The surface that the binder covers is a stretch of β-strands, with the loops and helices around them, on an AD domain-containing protein from Lichtheimia. The binder is a 91-residue minibinder. No assay lies behind what follows: the structures and outcomes are all computed predictions.

Target sequence, which may be one domain of the protein: MDIGDASNRLGYHVRVTLKGKGQDQCGFLYTVDPMSGNVVLLDCDNTPPNARVIMHHAIASVHVDTERCLGVKTMDAILQRTSFVCDDPAWLKTRRDALIKYLEKHRVPFRQDENDPVIHVLGRARVEPPYVVTSVFCDNSIIGKRVQELVMKLG

Starting binder: MSEEERERRERIREKRRAIEELVEEFRERDGLPYAELVGSDEEGEPYYIRLGNIEVIVFEEDIESFEEAFQYQMRAISLGREFLRRRRRRR

Co-folded model of the target and the binder:
Amino acid sequence: MDIGDASNRLGYHVRVTLKGKGQDQCGFLYTVDPMSGNVVLLDCDNTPPNARVIMHHAIASVHVDTERCLGVKTMDAILQRTSFVCDDPAWLKTRRDALIKYLEKHRVPFRQDENDPVIHVLGRARVEPPYVVTSVFCDNSIIGKRVQELVMKLG
Amino acid sequence: MSEEERERRERIREKRRAIEELVEEFRERDGLPYAELVGSDEEGEPYYIRLGNIEVIVFEEDIESFEEAFQYQMRAISLGREFLRRRRRRR
């Protein structure tokens, strides 16, 4: 199956055949990155379920099982129960403290609410655990990029 | 094996070591203490970057183009985590 056509099969269970000696990858087609062609599968046969990212270079073919399908809300609910962030409390505390120290040192306005692990930066950006570049959410692209740069400098 | 094959395998091993160093940085700086690179130097076998419940599959061609493979890995990791984060944080 053509990778371009795979985007019309979101939610269907697929078998992805890899180039070379790679083991076939099976799962529900969660998304296809329209820019790269990279594929994200949701493998529900594991406990907990896994998300698998297959780079487009690795894909030889995709076989769709048109009789197995999940809706987007079902897949979202499954993924919402699966943690993809670091669970180590000591590491998270150290990282959070480092972020706060960095923001204070550079006089960057921020807010933290009691019992909320999210750090709100510049009134517009949310920095969520584990406080890494991909944990920065902001609807203002200029502010978001600046906050991502701050988080990247924590090292 | 030919001299050309030996040199190619050594290039791949050097690039693999560089990627292993980046994975170690992921463990320390990106909150992924369980990050690992799994695979062999056998021709045709992919490498797997395991980030807990996220697995990124990297083909040999990606390793030979170190910067390109790194950008694909970072993009794939960011896309997967951002997608899941957006779904978990809708309120």

The calculation cannot place this starting binder on the target reliably. Each mutant is made from the parent sequence, meaning the best design so far, and is compared with it. All substitutions are in the binder.

What does S65E do, replacing a small polar loop residue with a longer, acidic one?

Result. The calculation favors it, and S65E enters the parent sequence. The binder now has a defined position on the target. E65 itself only grazes target H56 and H57, so its direct contacts do little to explain the gain.

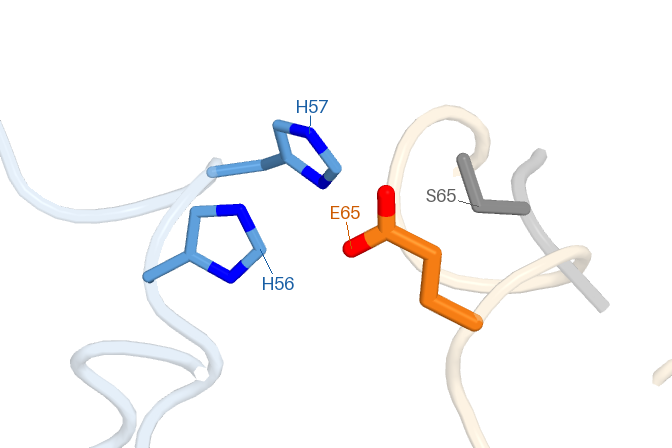
S65E beside target H56 and H57, with the old binder laid onto the new pose, the old side chain gray, the new one orange and target residues blue. Throughout, dashed lines are the polar contacts of just the one model drawn; the text goes by what most predictions agree on, which may be fewer bonds.

How does D62M fare, exchanging a nearby loop acid for a flexible hydrophobic side chain?

Result. It is disfavored, and D62 stays. The aspartate rests against target M55 and H57 and hydrogen-bonds to H57, whereas the mutant has no reliable placement. Methionine might seem a good partner for target M55, but this site probably suits a short polar residue better.

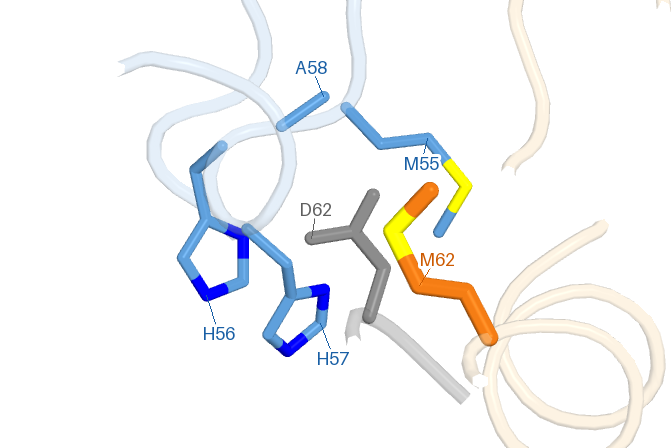
D62M with target M55, H56, H57 and A58.

What follows when P33T puts threonine in place of a loop proline?

Result. The calculation disfavors the mutant. P33 has no persistent target contact in this parent, yet without it the binder's placement becomes uncertain. Proline restricts the backbone, so it may help by holding the loop in shape.

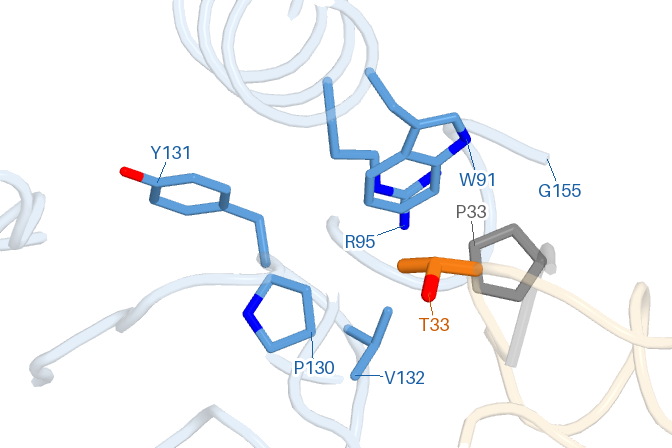
P33T laid onto the earlier design's pose, near target W91, R95, P130 and V132.

What is the effect of R27Y/E82T, which removes a charge from each of the first and third helices?

Result. The pair is disfavored and is dropped. In the parent, binder R27 makes no lasting contact and E82 lies against target F137; the mutant has no dependable pose. Shortening residue 82 may cost that contact, and threonine is a poor helix former, but neither substitution is tested alone.

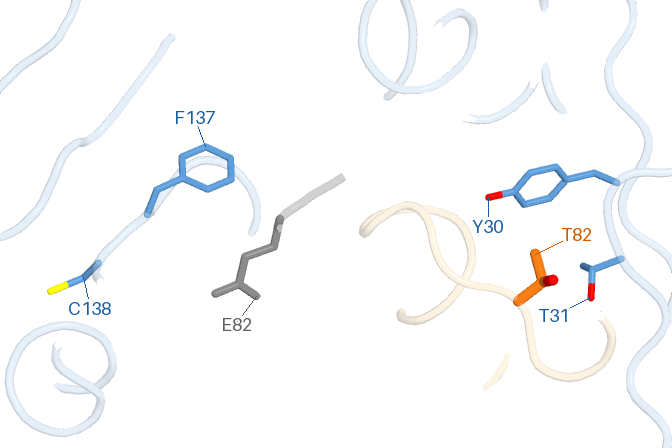
E82T laid onto the earlier design's pose, near target Y30, T31, F137 and C138.

How does V56I/Q73I compare, with isoleucine placed in both the third strand and the second helix?

Result. This mutant is favored and becomes the parent sequence. Binder V56 touches target V53, and the slightly larger I56 reaches target M55 as well. Binder Q73 meets target N38, V40 and V53, while I73 keeps only V53. Elsewhere, binder N53 gains packing and a backbone hydrogen bond with target V85. A more hydrophobic cover for target V53 and M55 is a plausible reason, though this mutant cannot divide the credit.

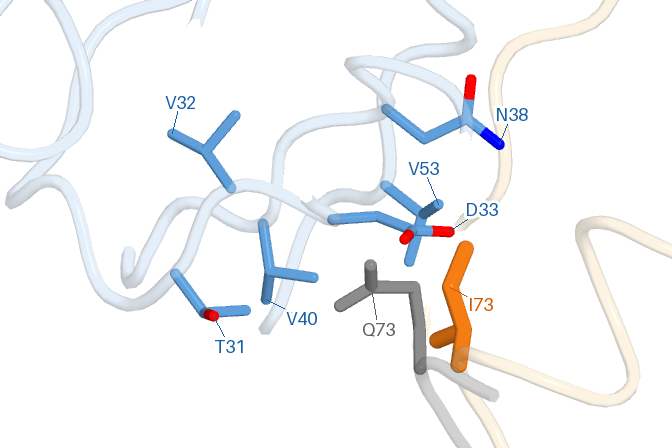
Q73I among target T31, D33, N38, V40 and V53.

What happens when Y72F removes the hydroxyl from a tyrosine in the second helix?

Result. Phenylalanine is disfavored, so Y72 remains. The tyrosine sits against target D33, and F72 adds target N38 and V53. Farther away, however, binder L32 and P33 lose their packing with target F84 and V132, and binder Y34 loses its hydrogen bond to the target F84 backbone. Binder R85 also comes near the like-charged target R126. These distant costs may outweigh the local gain.

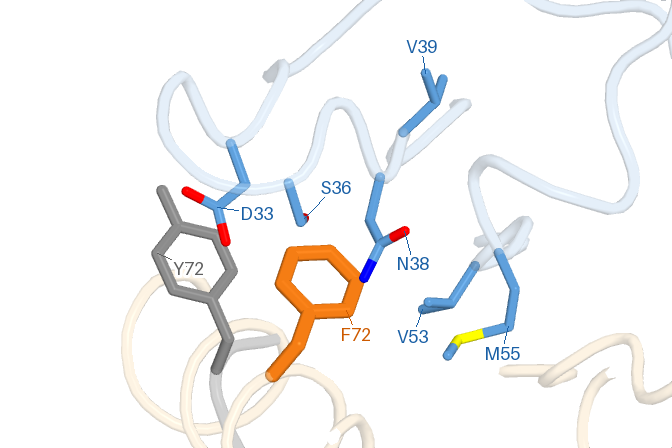
Y72F near target D33, N38 and V53, with the old binder laid onto the new pose.

What does I73Q show, restoring the original glutamine while keeping I56?

Result. The reversion is disfavored by the calculation, and I73 is kept. Either side chain touches target V53, but with glutamine, binder N53 loses its packing and backbone hydrogen bond with target V85. This isolates a benefit of I73 when I56 is present, perhaps through how it seats the rest of the binder.

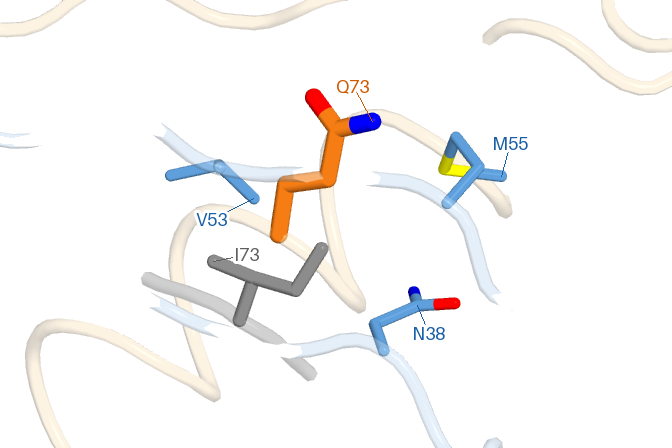
I73Q near target N38, V53 and M55, with the old binder laid onto the new pose.

How does the design respond to E61S, which shortens a loop residue and removes its charge?

Result. The calculation favors the parent over this mutant. E61 leans on target H57, whereas serine holds no regular contact. The binder shifts, and although its R85 gains a salt bridge with target E128, its P33 leaves target V132 and its Y34 leaves target W91 and P130. The reach of glutamate may help steady the pose.

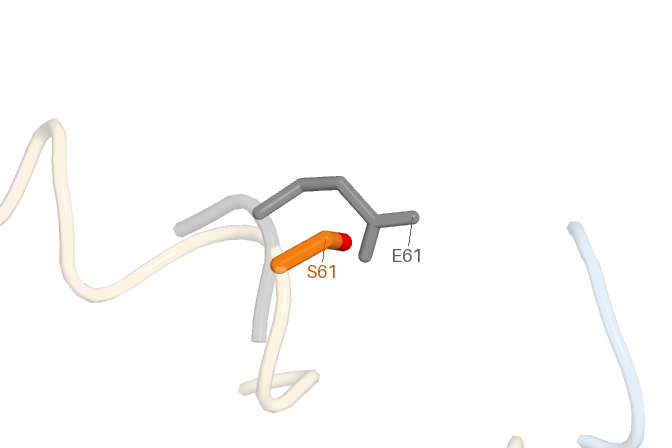
E61S with the old binder laid onto the new pose and no target residue close enough to draw.

What comes of I56M, a swap from a branched to an unbranched hydrophobic residue in the third strand?

Result. It is disfavored, leaving I56 in place. Isoleucine contacts target V53 and M55, but methionine contacts only V53. Binder I73 picks up target V40, while binder P33 and N53 lose their contacts with target V132 and V85, respectively. A β-branched side chain suits a strand and probably fits this patch better.

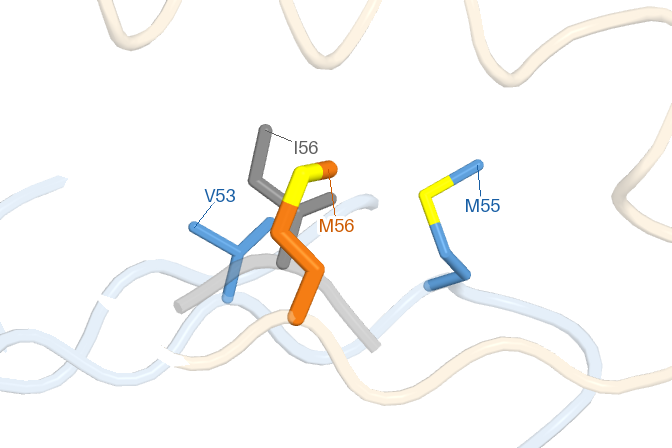
I56M against target V53 and M55.

What do we get from P33S/Y34E/R89E, which alters two adjacent loop residues and reverses a charge in the third helix?

Result. The triple mutant is disfavored and is not kept. In this parent, binder P33 lies against target W91, V132 and G155. Binder Y34 touches target C86, W91, P130 and V132 and hydrogen-bonds to the target F84 backbone. S33 and E34 keep none of this, the pose moves, and binder N53 parts from target V85. Residue 89 has no stable contact in either form. Losing two rings from a largely hydrophobic patch is the likeliest cause, although the substitutions are not separated.

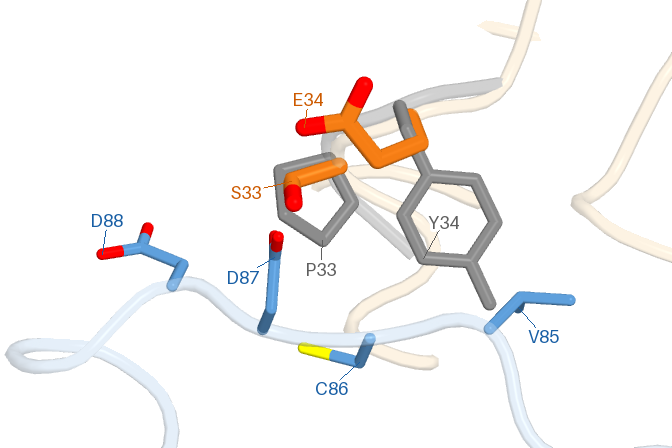
Y34E and P33S near target V85, C86, D87 and D88, with the old binder laid onto the new pose.

What does N53R do, placing a long, positive side chain just before the third strand?

Result. Arginine is favored and is carried forward. N53 makes backbone hydrogen bonds with target A51 and V85. R53 makes them with target A51 and F84, and also forms a salt bridge with target D87, hydrogen-bonds to target N50 and the P48 backbone, and lies along target P48 and F84. Binder L32, Y34 and M74 give up contacts with target F84, while binder P33 gains target R95 and Y34 gains target V85. Arginine seems to suit the site by combining a stem that can pack with a charged, hydrogen-bonding tip.

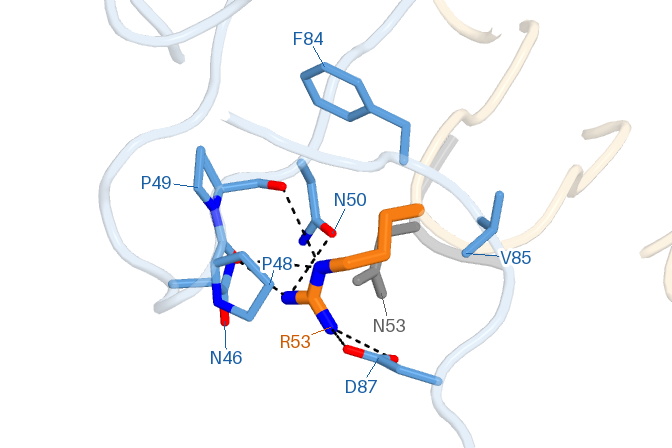
N53R among target P48, N50, F84, V85 and D87.

How does I57S/L79V fare, with smaller side chains in the third strand and third helix?

Result. The calculation strongly disfavors it, and the parent sequence stands. Binder I57 nestles against target L18, Q25 and I54 and pairs its backbone with target V53 and M55. Serine retains only the bond to V53. Binder R53 also loses its backbone bond with target F84, and binder E65 replaces E61 against target H57. Binder residue 79 has no consistent contact before or after, which points to I57S, though valine could also unsettle the helix.

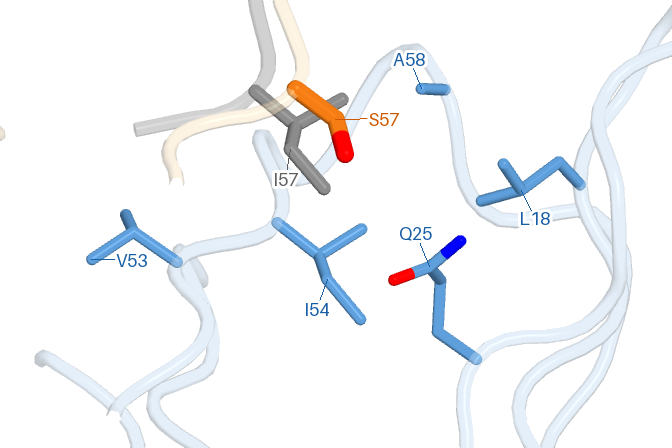
I57S with target L18, Q25, V53, I54 and A58.

What does Y72F do now that the parent sequence carries R53?

Result. Again it is disfavored. Y72 only brushes target D33 here, while F72 packs against target T31 and D33. The binder shifts, bringing its G80 and L84 into contact with target Y30. These added contacts do not explain the outcome, but in both backgrounds the calculation prefers tyrosine.

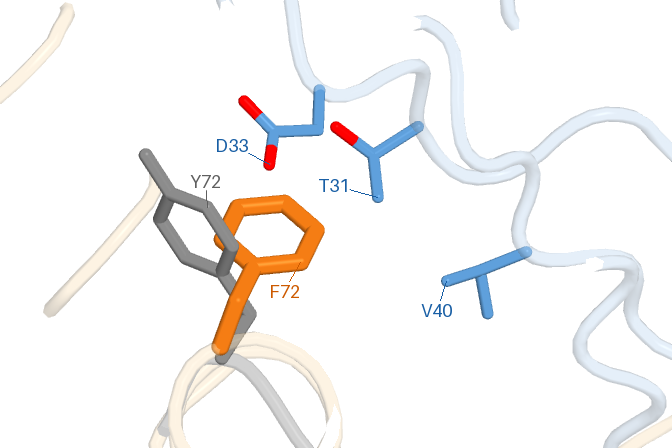
Y72F near target T31, D33 and V40, with the old binder laid onto the new pose.

What is the effect of I54L/I77N/S78R, which changes the third strand and the entry into the third helix?

Result. The combination is favored, and all three substitutions join the parent sequence. Binder residue 54 trades target F84 for A51. I77 and S78 have no sustained contacts, but N77 touches target Y30 and hydrogen-bonds to target T31, and R78 bonds to Y30 through its own backbone. Binder F70, I73 and L79 gain target M55, T31 and L79, respectively, while binder A69 leaves target M55 and I73 leaves target V53. The new polar contacts may drive the gain, but no single substitution can be credited.

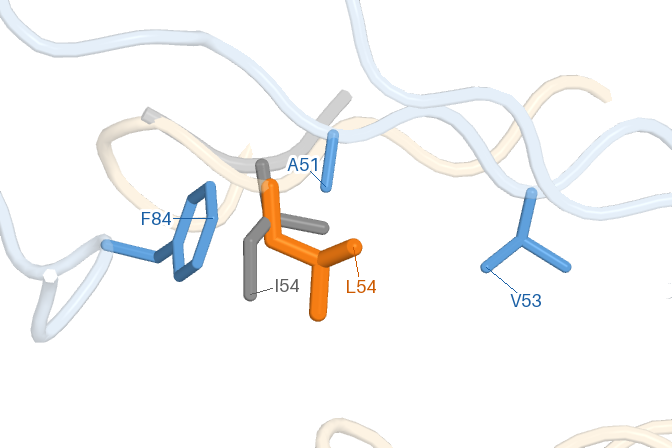
I54L with target A51, V53 and F84.

What happens when D30Y replaces an acid in the first helix with a large aromatic residue?

Result. This mutant is strongly disfavored, and D30 stays. The aspartate has no persistent contact, and the tyrosine merely skims target R95, V132, V133 and G155. The binder moves, and its E42 and G44 gain bonds to target K21, but its F70 loses target M55 and its I73 loses target T31 and N38. The added bulk may tip the second helix out of position.

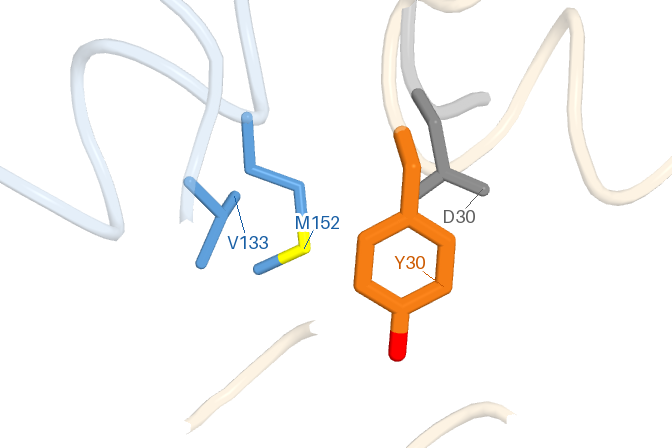
D30Y near target V133 and M152, with the old binder laid onto the new pose.

The best design overall carries N53R/I54L/V56I/S65E/Q73I/I77N/S78R. The calculation favors it over the start by a wide margin and predicts its interface with confidence.

Final binder: MSEEERERRERIREKRRAIEELVEEFRERDGLPYAELVGSDEEGEPYYIRLGRLEIIVFEEDIEEFEEAFQYIMRANRLGREFLRRRRRRR

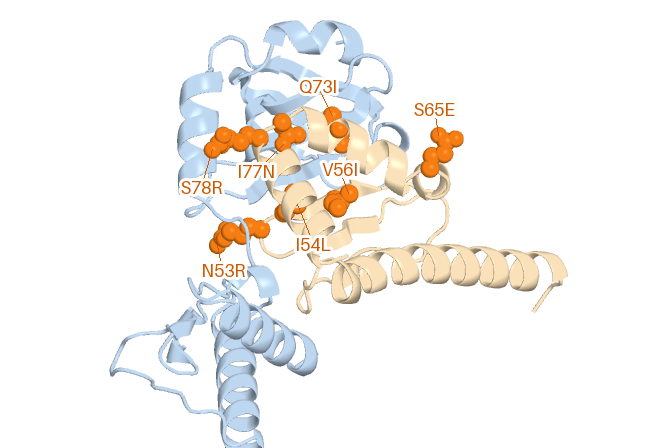
The whole final complex, with the target pale blue, the binder pale orange and the side chains that differ from the start as orange spheres.

The predictions favor a binder whose strand pairs with the backbone of target A51, V53 and M55. On that binder strand, they favor branched hydrophobic residues at 56 and 57, with I57 covering target L18, Q25 and I54. Just before it, arginine at 53 links target P48, N50, F84 and D87. After it, binder E61 and D62 are best kept against target H57, and glutamate is preferred to serine at 65 for reasons the contacts leave unclear.

Around this core, the predictions favor the rings of binder P33 and Y34 on target W91 and V132, and tyrosine at 72 with isoleucine at 73 near target D33. Binder L54, N77 and R78 are favored as a set, the latter two reaching target Y30. The changes to avoid are small or charged replacements at the hydrophobic anchors, methionine at 56 or 62, and a bulky ring at binder position 30. Extra local contacts are a poor guide when they come with a shifted pose or with losses elsewhere in the interface.